Mutating a minibinder against an Actinomycetes Impact N-terminal domain-containing protein

The target is an Impact N-terminal domain-containing protein from Actinomycetes.

Target sequence: MVMSSYLTIARDGEAEIEVKRSRFLCTLERVDGEAEARAAVEQLRKVHWDARHHCSAFRIHDGTVERSSDDGEPAGTAGAPMLEVLRGAGVSDVVAVVTRWFGGTLLGAGGLVRAYGDAVRAALDEAGTLRRSLVREHLLALDHADAGRIESELRSRGIAVLDTTYAAGVRLTLGVTPADEPRLAALLAELTGGTAETQVVGERWVDSLTP

Starting minibinder: MPRRFRFEFDSADPDERGRLEYASYRFYLDDDDEDDYIRVRYRARPDESDEEFLRRMERAAEDYFDYLREYYGR

The predicted pose of the binder on its target:
Amino acid sequence: MVMSSYLTIARDGEAEIEVKRSRFLCTLERVDGEAEARAAVEQLRKVHWDARHHCSAFRIHDGTVERSSDDGEPAGTAGAPMLEVLRGAGVSDVVAVVTRWFGGTLLGAGGLVRAYGDAVRAALDEAGTLRRSLVREHLLALDHADAGRIESELRSRGIAVLDTTYAAGVRLTLGVTPADEPRLAALLAELTGGTAETQVVGERWVDSLTP
Amino acid sequence: MPRRFRFEFDSADPDERGRLEYASYRFYLDDDDEDDYIRVRYRARPDESDEEFLRRMERAAEDYFDYLREYYGR
């Protein structure tokens, strides 16, 4: 089975939990790669300079790259539980950073494992998730006279119109999953009387095309 | 002995102009121990009304509650 979609966070998010007076602020950011994830960690370290720990976990490319850091917490008590929550939720292209301020009460290793995981989960619930899908980019050339009607009908039928370029004619870049390519072909045959064809010119990942 | 979980709205904290800035919930991991809880604080978004914020947070809290019951109830 070919992977054609994956989950990520719907938006950047945050939540703070308090456990035995210690505060754990989790910040989630959508990232496209490892460099971006590491930059997010360093930026939050600067923003929250008064905290002793900025623990992190990230998953990229549907889990092909996974990293975590305990950032001065006991080994295995912060980054790993954070990563497990991201993995259990099935999200990728995301970095989680948990900033901790000590509250005067020791939590123990088990308490830290739970608190770090719980903070990431709270932030995930706040941020929400969405599905991204791999679409093929179909180039469609239309006369100006027909373009508005055809574009409007394509949108009403749930076809993603990724770009529109106006010149001598109108060029639409349509995004469809491979599974929906037959439906696009049939719809274009209906709308153009069988005269229009598309050219696949690329592919990209897009946020959910339908509810 | 099975745990008895519950959660409750804790507070809504306005900014200086009276618009909600934060909302908090408490999640009790064992109903018999009032001191065994997790307090979660959520921040409002710039474009949210108070009503939209509180509705969004109630849904987030319900999802978080389901997670806690599954994780700690095993």

Nothing here has been measured; every structure and every outcome is a prediction.

1. The binder mutation Y72Q is a predicted loss against the starting design. Tyr72, near the end of the binder's helix, lies against target Arg114 and Asp118 and hydrogen bonds to the aspartate. Glutamine can also form hydrogen bonds, but it has no flat ring to pack with. The mutant cannot be placed reliably on the target, so blaming the missing ring is only an inference. The starting design remains the running best.

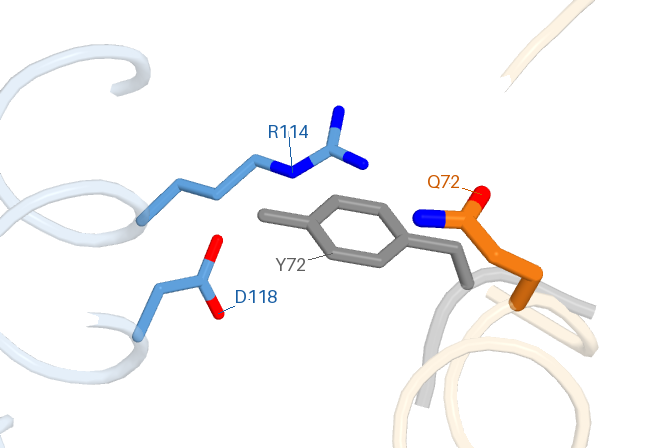
Y72Q beside target Arg114 and Asp118, with the old side chain in gray, the new one in orange and target residues in blue. These views use one predicted model apiece and draw its polar contacts as dashes; the text goes by what most predictions agree on, which may be fewer bonds.

2. L68N, in the binder's helix, is predicted to be harmless, ranking about level with the running best. Leu68 only grazes target Asp118, whereas Asn68 hydrogen bonds to target Arg114, and the binder shifts its position. Binder Arg43 gains a salt bridge to target Glu126, while binder Ile38 and Tyr42 lose their packing against target Ile17 and Glu126, respectively. Gains and losses may cancel, and the mutation is not kept.

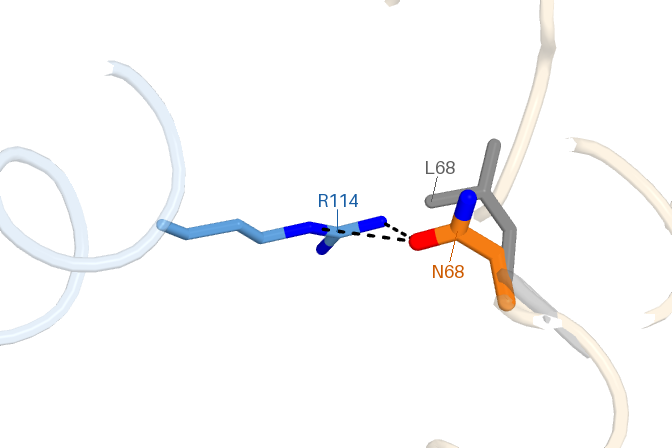
L68N near target Arg114, with the old binder laid onto the new pose.

3. D36N brings a large predicted gain. The position lies in a binder loop, and neither aspartate nor asparagine makes a lasting contact with the target, so the contacts do not explain the result. Removing a negative charge might ease long-range repulsion or alter the loop's preferred shape, but both ideas are conjecture. This design becomes the running best.

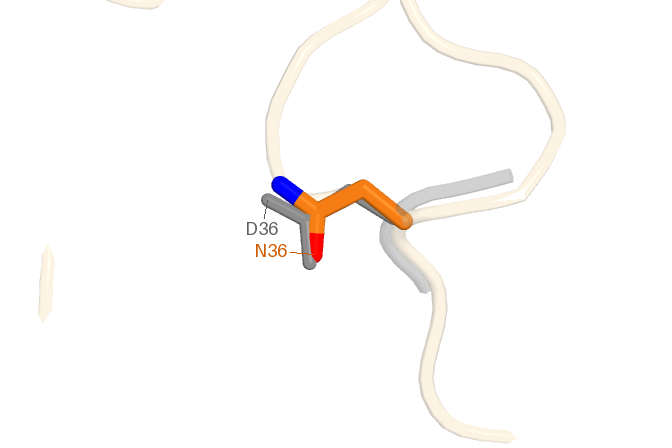
D36N, with no target residue close enough to be drawn.

4. R41K is expected to reduce affinity. Arg41, on the binder's third strand, pairs backbone to backbone with target Glu16, packs against it and forms a salt bridge with it. Lysine keeps all of this and even avoids arginine's closeness to the positive charge of target Arg23. The contacts therefore give no clear reason for the loss, though arginine's broad guanidinium group may fit the glutamate better. Arg41 stays.

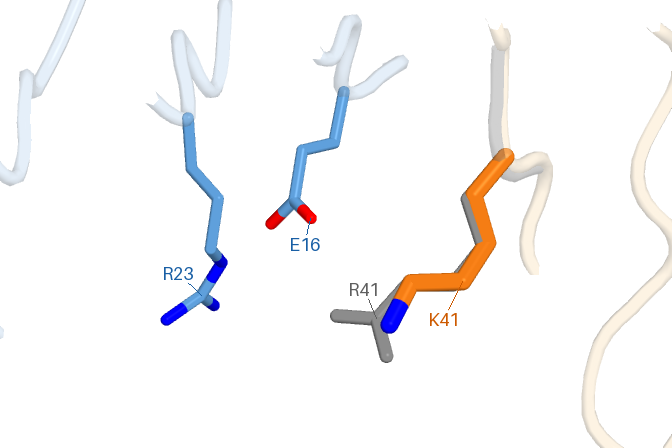
R41K with target Glu16 and Arg23.

5. Made together in the binder's helix, D63E and Y67L rank lower than the running best. Glu63 is still a negative charge near target Asp125 and lacks the packing that Asp63 has there. Tyr67 hydrogen bonds to target Asp118 and rests against Asp118 and Arg121, while Leu67 merely brushes target Asp125. Binder Tyr71 also moves from target Arg114 to Arg121, and the backbone of binder Tyr64 loses its hydrogen bond to Asp125. Either mutation could be responsible, and both are dropped.

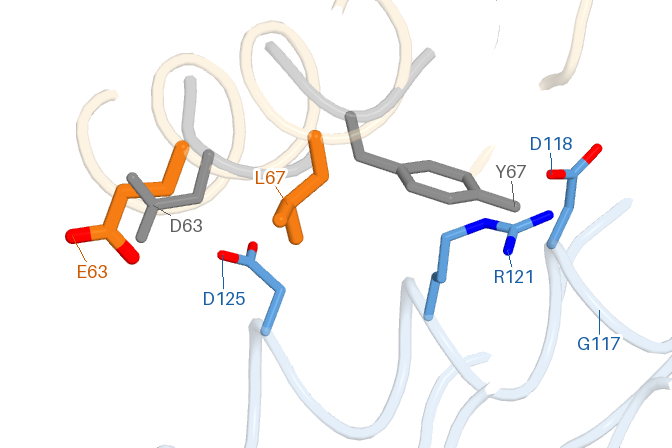
D63E and Y67L with target Gly117, Asp118, Arg121 and Asp125.

6. L68R is predicted to be very harmful. Where binder Leu68 hardly reaches target Asp118, Arg68 forms a salt bridge with it. However, binder Tyr67 loses its hydrogen bond and packing to that aspartate, and binder Tyr64 exchanges a hydrogen bond to its backbone for simple packing. The arginine appears to compete for a partner that is already well served, so an attractive charge pair can cost more than it adds. The running best is unchanged.

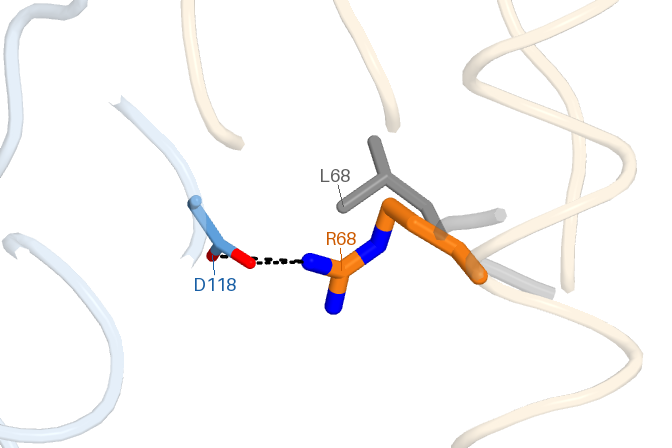
L68R with target Asp118.

7. R41L produces a large predicted loss. Binder Leu41 preserves the backbone pairing with target Glu16, but the salt bridge and side-chain packing disappear, and binder Ile38 comes away from target Val19. Since lysine costs less than leucine here, positive charge probably matters, with arginine supplying it in the more suitable shape. The mutation is discarded.

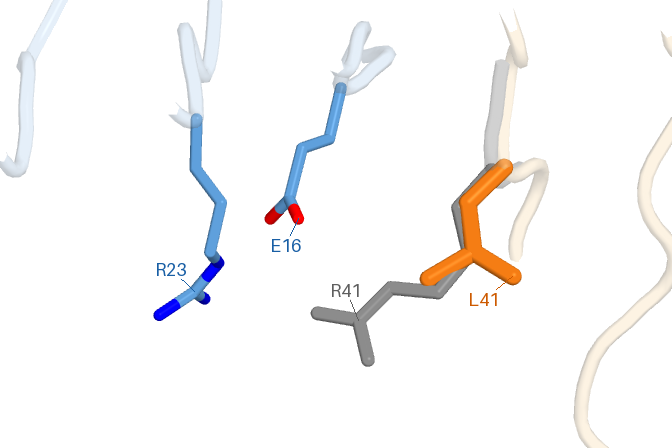
R41L with target Glu16 and Arg23.

8. Y64I is expected to hurt considerably. Tyr64, on the binder's helix, lies over target Arg121 and Ala122, hydrogen bonds to the backbone of target Asp118, and bonds through its own backbone to target Asp125. Ile64 packs against Arg121, Ala122 and Asp125 without those hydrogen bonds. Binder Tyr67 also lets go of Asp118 and binder Tyr71 of target Arg114, although binder Tyr42 gains contact with Ala122. A short, branched side chain seems a poor substitute for the ring, and the tyrosine is retained.

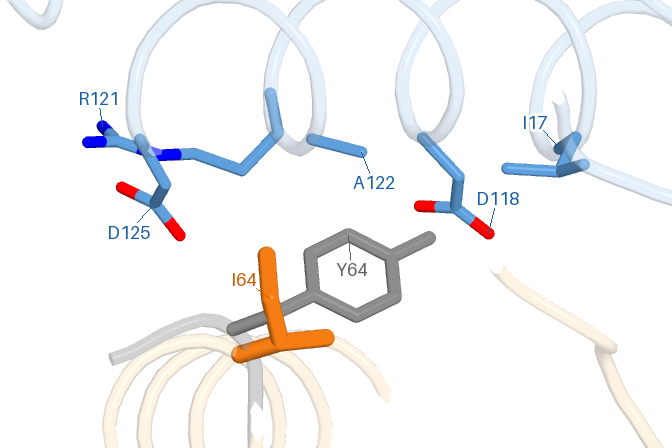
Y64I with target Ile17, Asp118, Arg121, Ala122 and Asp125.

9. R56H is expected to enhance affinity. Arg56, in the binder's helix, forms a salt bridge with target Glu126; His56 instead packs against that residue and hydrogen bonds to its backbone. Meanwhile, binder Arg45 moves its hydrogen bond from the backbone of Glu126 to that of target Asp12. Because Arg45 still pairs with the glutamate's charge, a close fit at position 56 may be worth more than another salt bridge. R56H joins D36N in the running best.

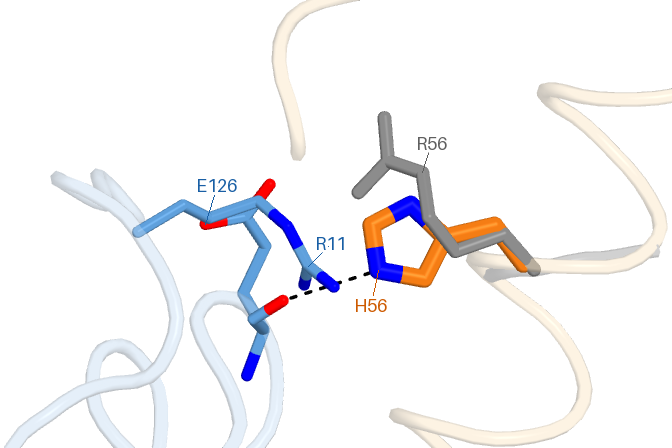
R56H with target Arg11 and Glu126.

10. Y72Q, now made in the design carrying D36N and R56H, ranks far lower. Binder Gln72 makes only glancing contact with target Arg114, giving up the tyrosine's packing there along with its packing and hydrogen bond at target Asp118. As in the first trial, a flexible polar side chain seems unable to stand in for the ring. Tyr72 stays.

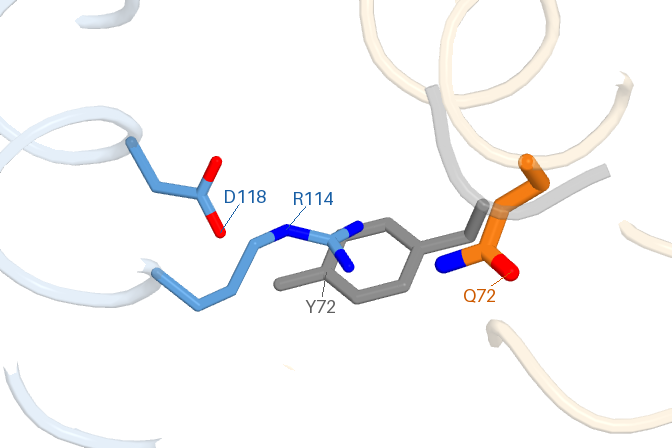
Y72Q with target Arg114 and Asp118.

11. Y72H leaves predicted affinity about the same. Binder His72 still lies against target Arg114 and hydrogen bonds to target Asp118, although it does not pack on the aspartate and binder Tyr71 loses touch with Arg114. Set beside glutamine, this suggests that the position needs a ring able to hydrogen bond. With no gain on offer, the running best keeps tyrosine.

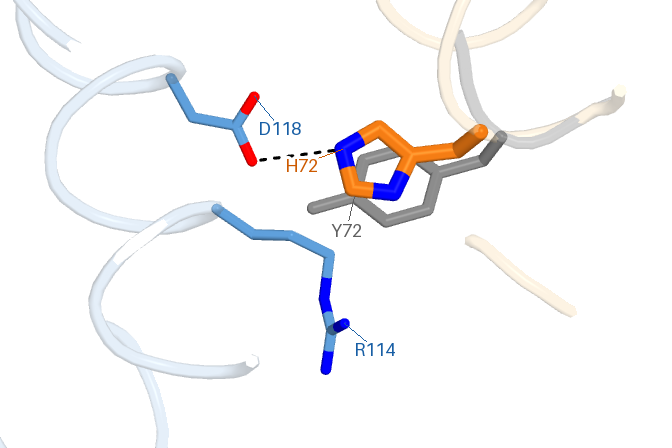
Y72H with target Arg114 and Asp118.

12. The pair R45H and Y64N is expected to reduce affinity sharply. In a binder loop, His45 hydrogen bonds to target Arg11 and Glu126, relieving the like-charge contact with the former but forfeiting the salt bridge to the latter. Binder Asn64 keeps only its backbone hydrogen bond to target Asp125 and no longer covers target Arg121 and Ala122. Binder His56 and Tyr67 lose hydrogen bonds too, while binder Glu48 gains a salt bridge to Arg11. Losing the ring at position 64 would fit trial 8, but the two effects cannot be separated. Neither mutation is kept.

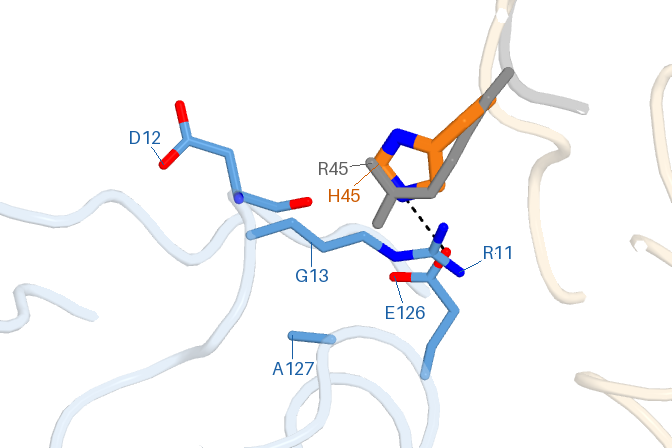
R45H with target Arg11, Asp12, Gly13, Glu126 and Ala127.

13. The pair A60V and Y64F is predicted to be helpful. Binder Ala60 scarcely reaches target Asp125 and Glu126, whereas the larger valine packs against both. Binder Phe64 keeps the tyrosine's contacts with target Arg121, Ala122 and Asp125, and packs against target Asp118 in place of bonding to its backbone. Binder His56 loses its hydrogen bond to the Glu126 backbone. Closer nonpolar packing between the helices may explain the gain, though neither mutation can be credited alone. Both enter the running best.

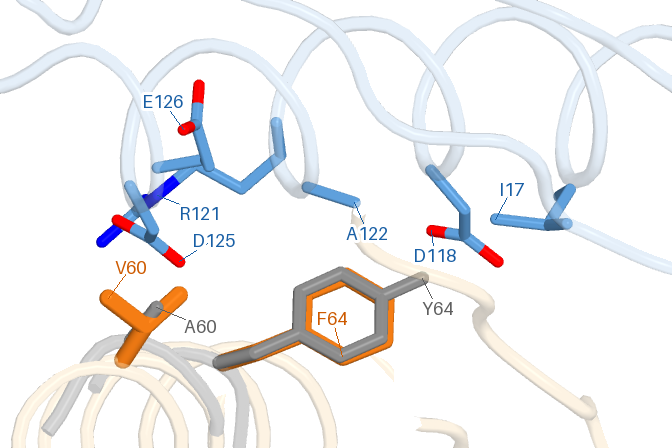
A60V and Y64F with target Ile17, Asp118, Arg121, Ala122, Asp125 and Glu126.

14. Combining R45N and V60Y gives a large predicted loss. Binder Arg45 packs against target Arg11, hydrogen bonds to the backbone of target Asp12 and forms a salt bridge with target Glu126; the shorter Asn45 only skims Arg11 and Glu126. Binder Tyr60 meets the same target residues as valine, and binder Tyr42 and Arg43 pick up some packing. The lost arginine contacts are a plausible cause, but tyrosine's bulk could also contribute. Both mutations are set aside.

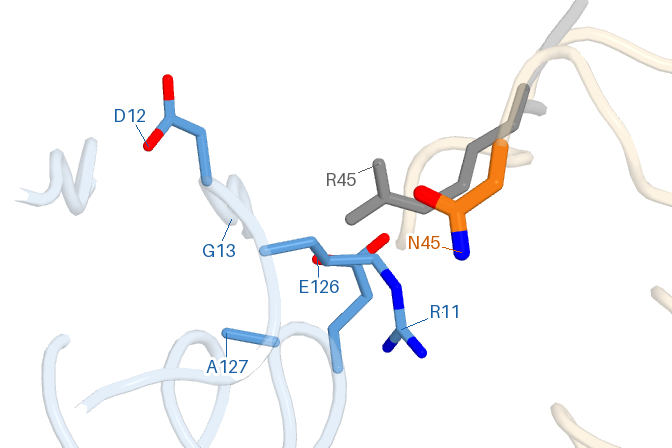
R45N with target Arg11, Asp12, Gly13, Glu126 and Ala127.

15. S11G ranks about the same as the running best. Position 11 is on the binder's first strand, where neither serine nor glycine holds a contact with the target, which is consistent with a neutral result. The serine stays.

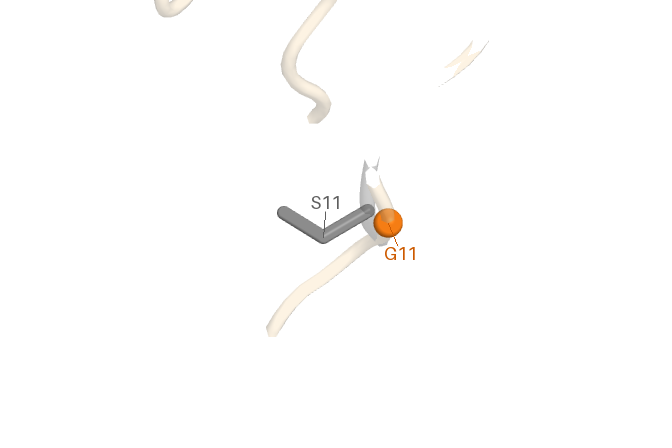
S11G, with no target residue close enough to be drawn.

16. Y67N is expected to hurt. Binder Asn67 hydrogen bonds to target Asp125, but gives up the tyrosine's hydrogen bond to target Asp118 and its packing on Asp118 and Arg121. Binder Phe64 also loses contact with Asp118, and binder Tyr71 moves from target Arg114 to Arg121, as in trial 5. Tyr67 thus appears to help position its neighbors as well as making its own contacts. The mutation is not carried forward.

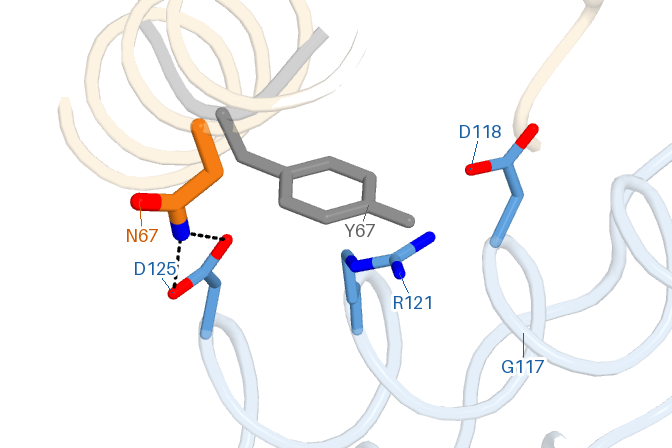
Y67N with target Gly117, Asp118, Arg121 and Asp125.

The best design overall comes from trial 13. It carries D36N, R56H, A60V and Y64F and ranks far higher than the starting design, with a confidently predicted interface.

Final minibinder: MPRRFRFEFDSADPDERGRLEYASYRFYLDDDDEDNYIRVRYRARPDESDEEFLRHMERVAEDFFDYLREYYGR

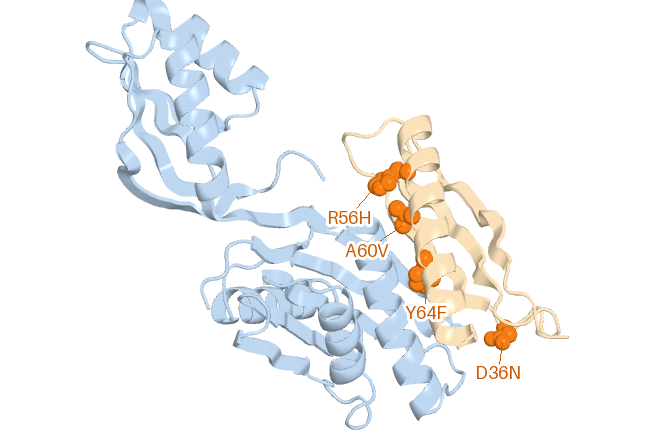
The whole final complex, with the target in pale blue, the binder in pale orange and the side chains that differ from the start as orange spheres.

The predictions favor a binder that engages both a strand and a helix of this target. Along the strand, binder Arg39 and Arg41 pair with target Glu18 and Glu16 through backbone hydrogen bonds and salt bridges, and binder Arg43 meets the charge of target Glu14. Binder Ile38, Val40 and Tyr42 supply nonpolar packing over target Ala15, Ile17 and Val19. At position 41, arginine is favored over lysine and strongly over leucine.

Against the target helix, the predictions favor aromatic side chains. Binder position 64 does best with a ring over target Arg121 and Ala122, and its hydroxyl is dispensable, at least alongside Val60. Position 67 favors tyrosine reaching target Asp118, Tyr71 rests on target Arg114, and position 72 accepts tyrosine or histidine. Near target Glu126, the favored binder keeps Arg45. Histidine is preferred to arginine at position 56, although it is not among the final design's steady contacts, and asparagine is strongly preferred to aspartate at position 36, for reasons the contacts do not reveal.

The predictions weigh against replacing the interface rings with aliphatic or amide side chains, removing the charge at binder position 41, and adding an arginine at position 68, where it appears to displace existing contacts with target Asp118.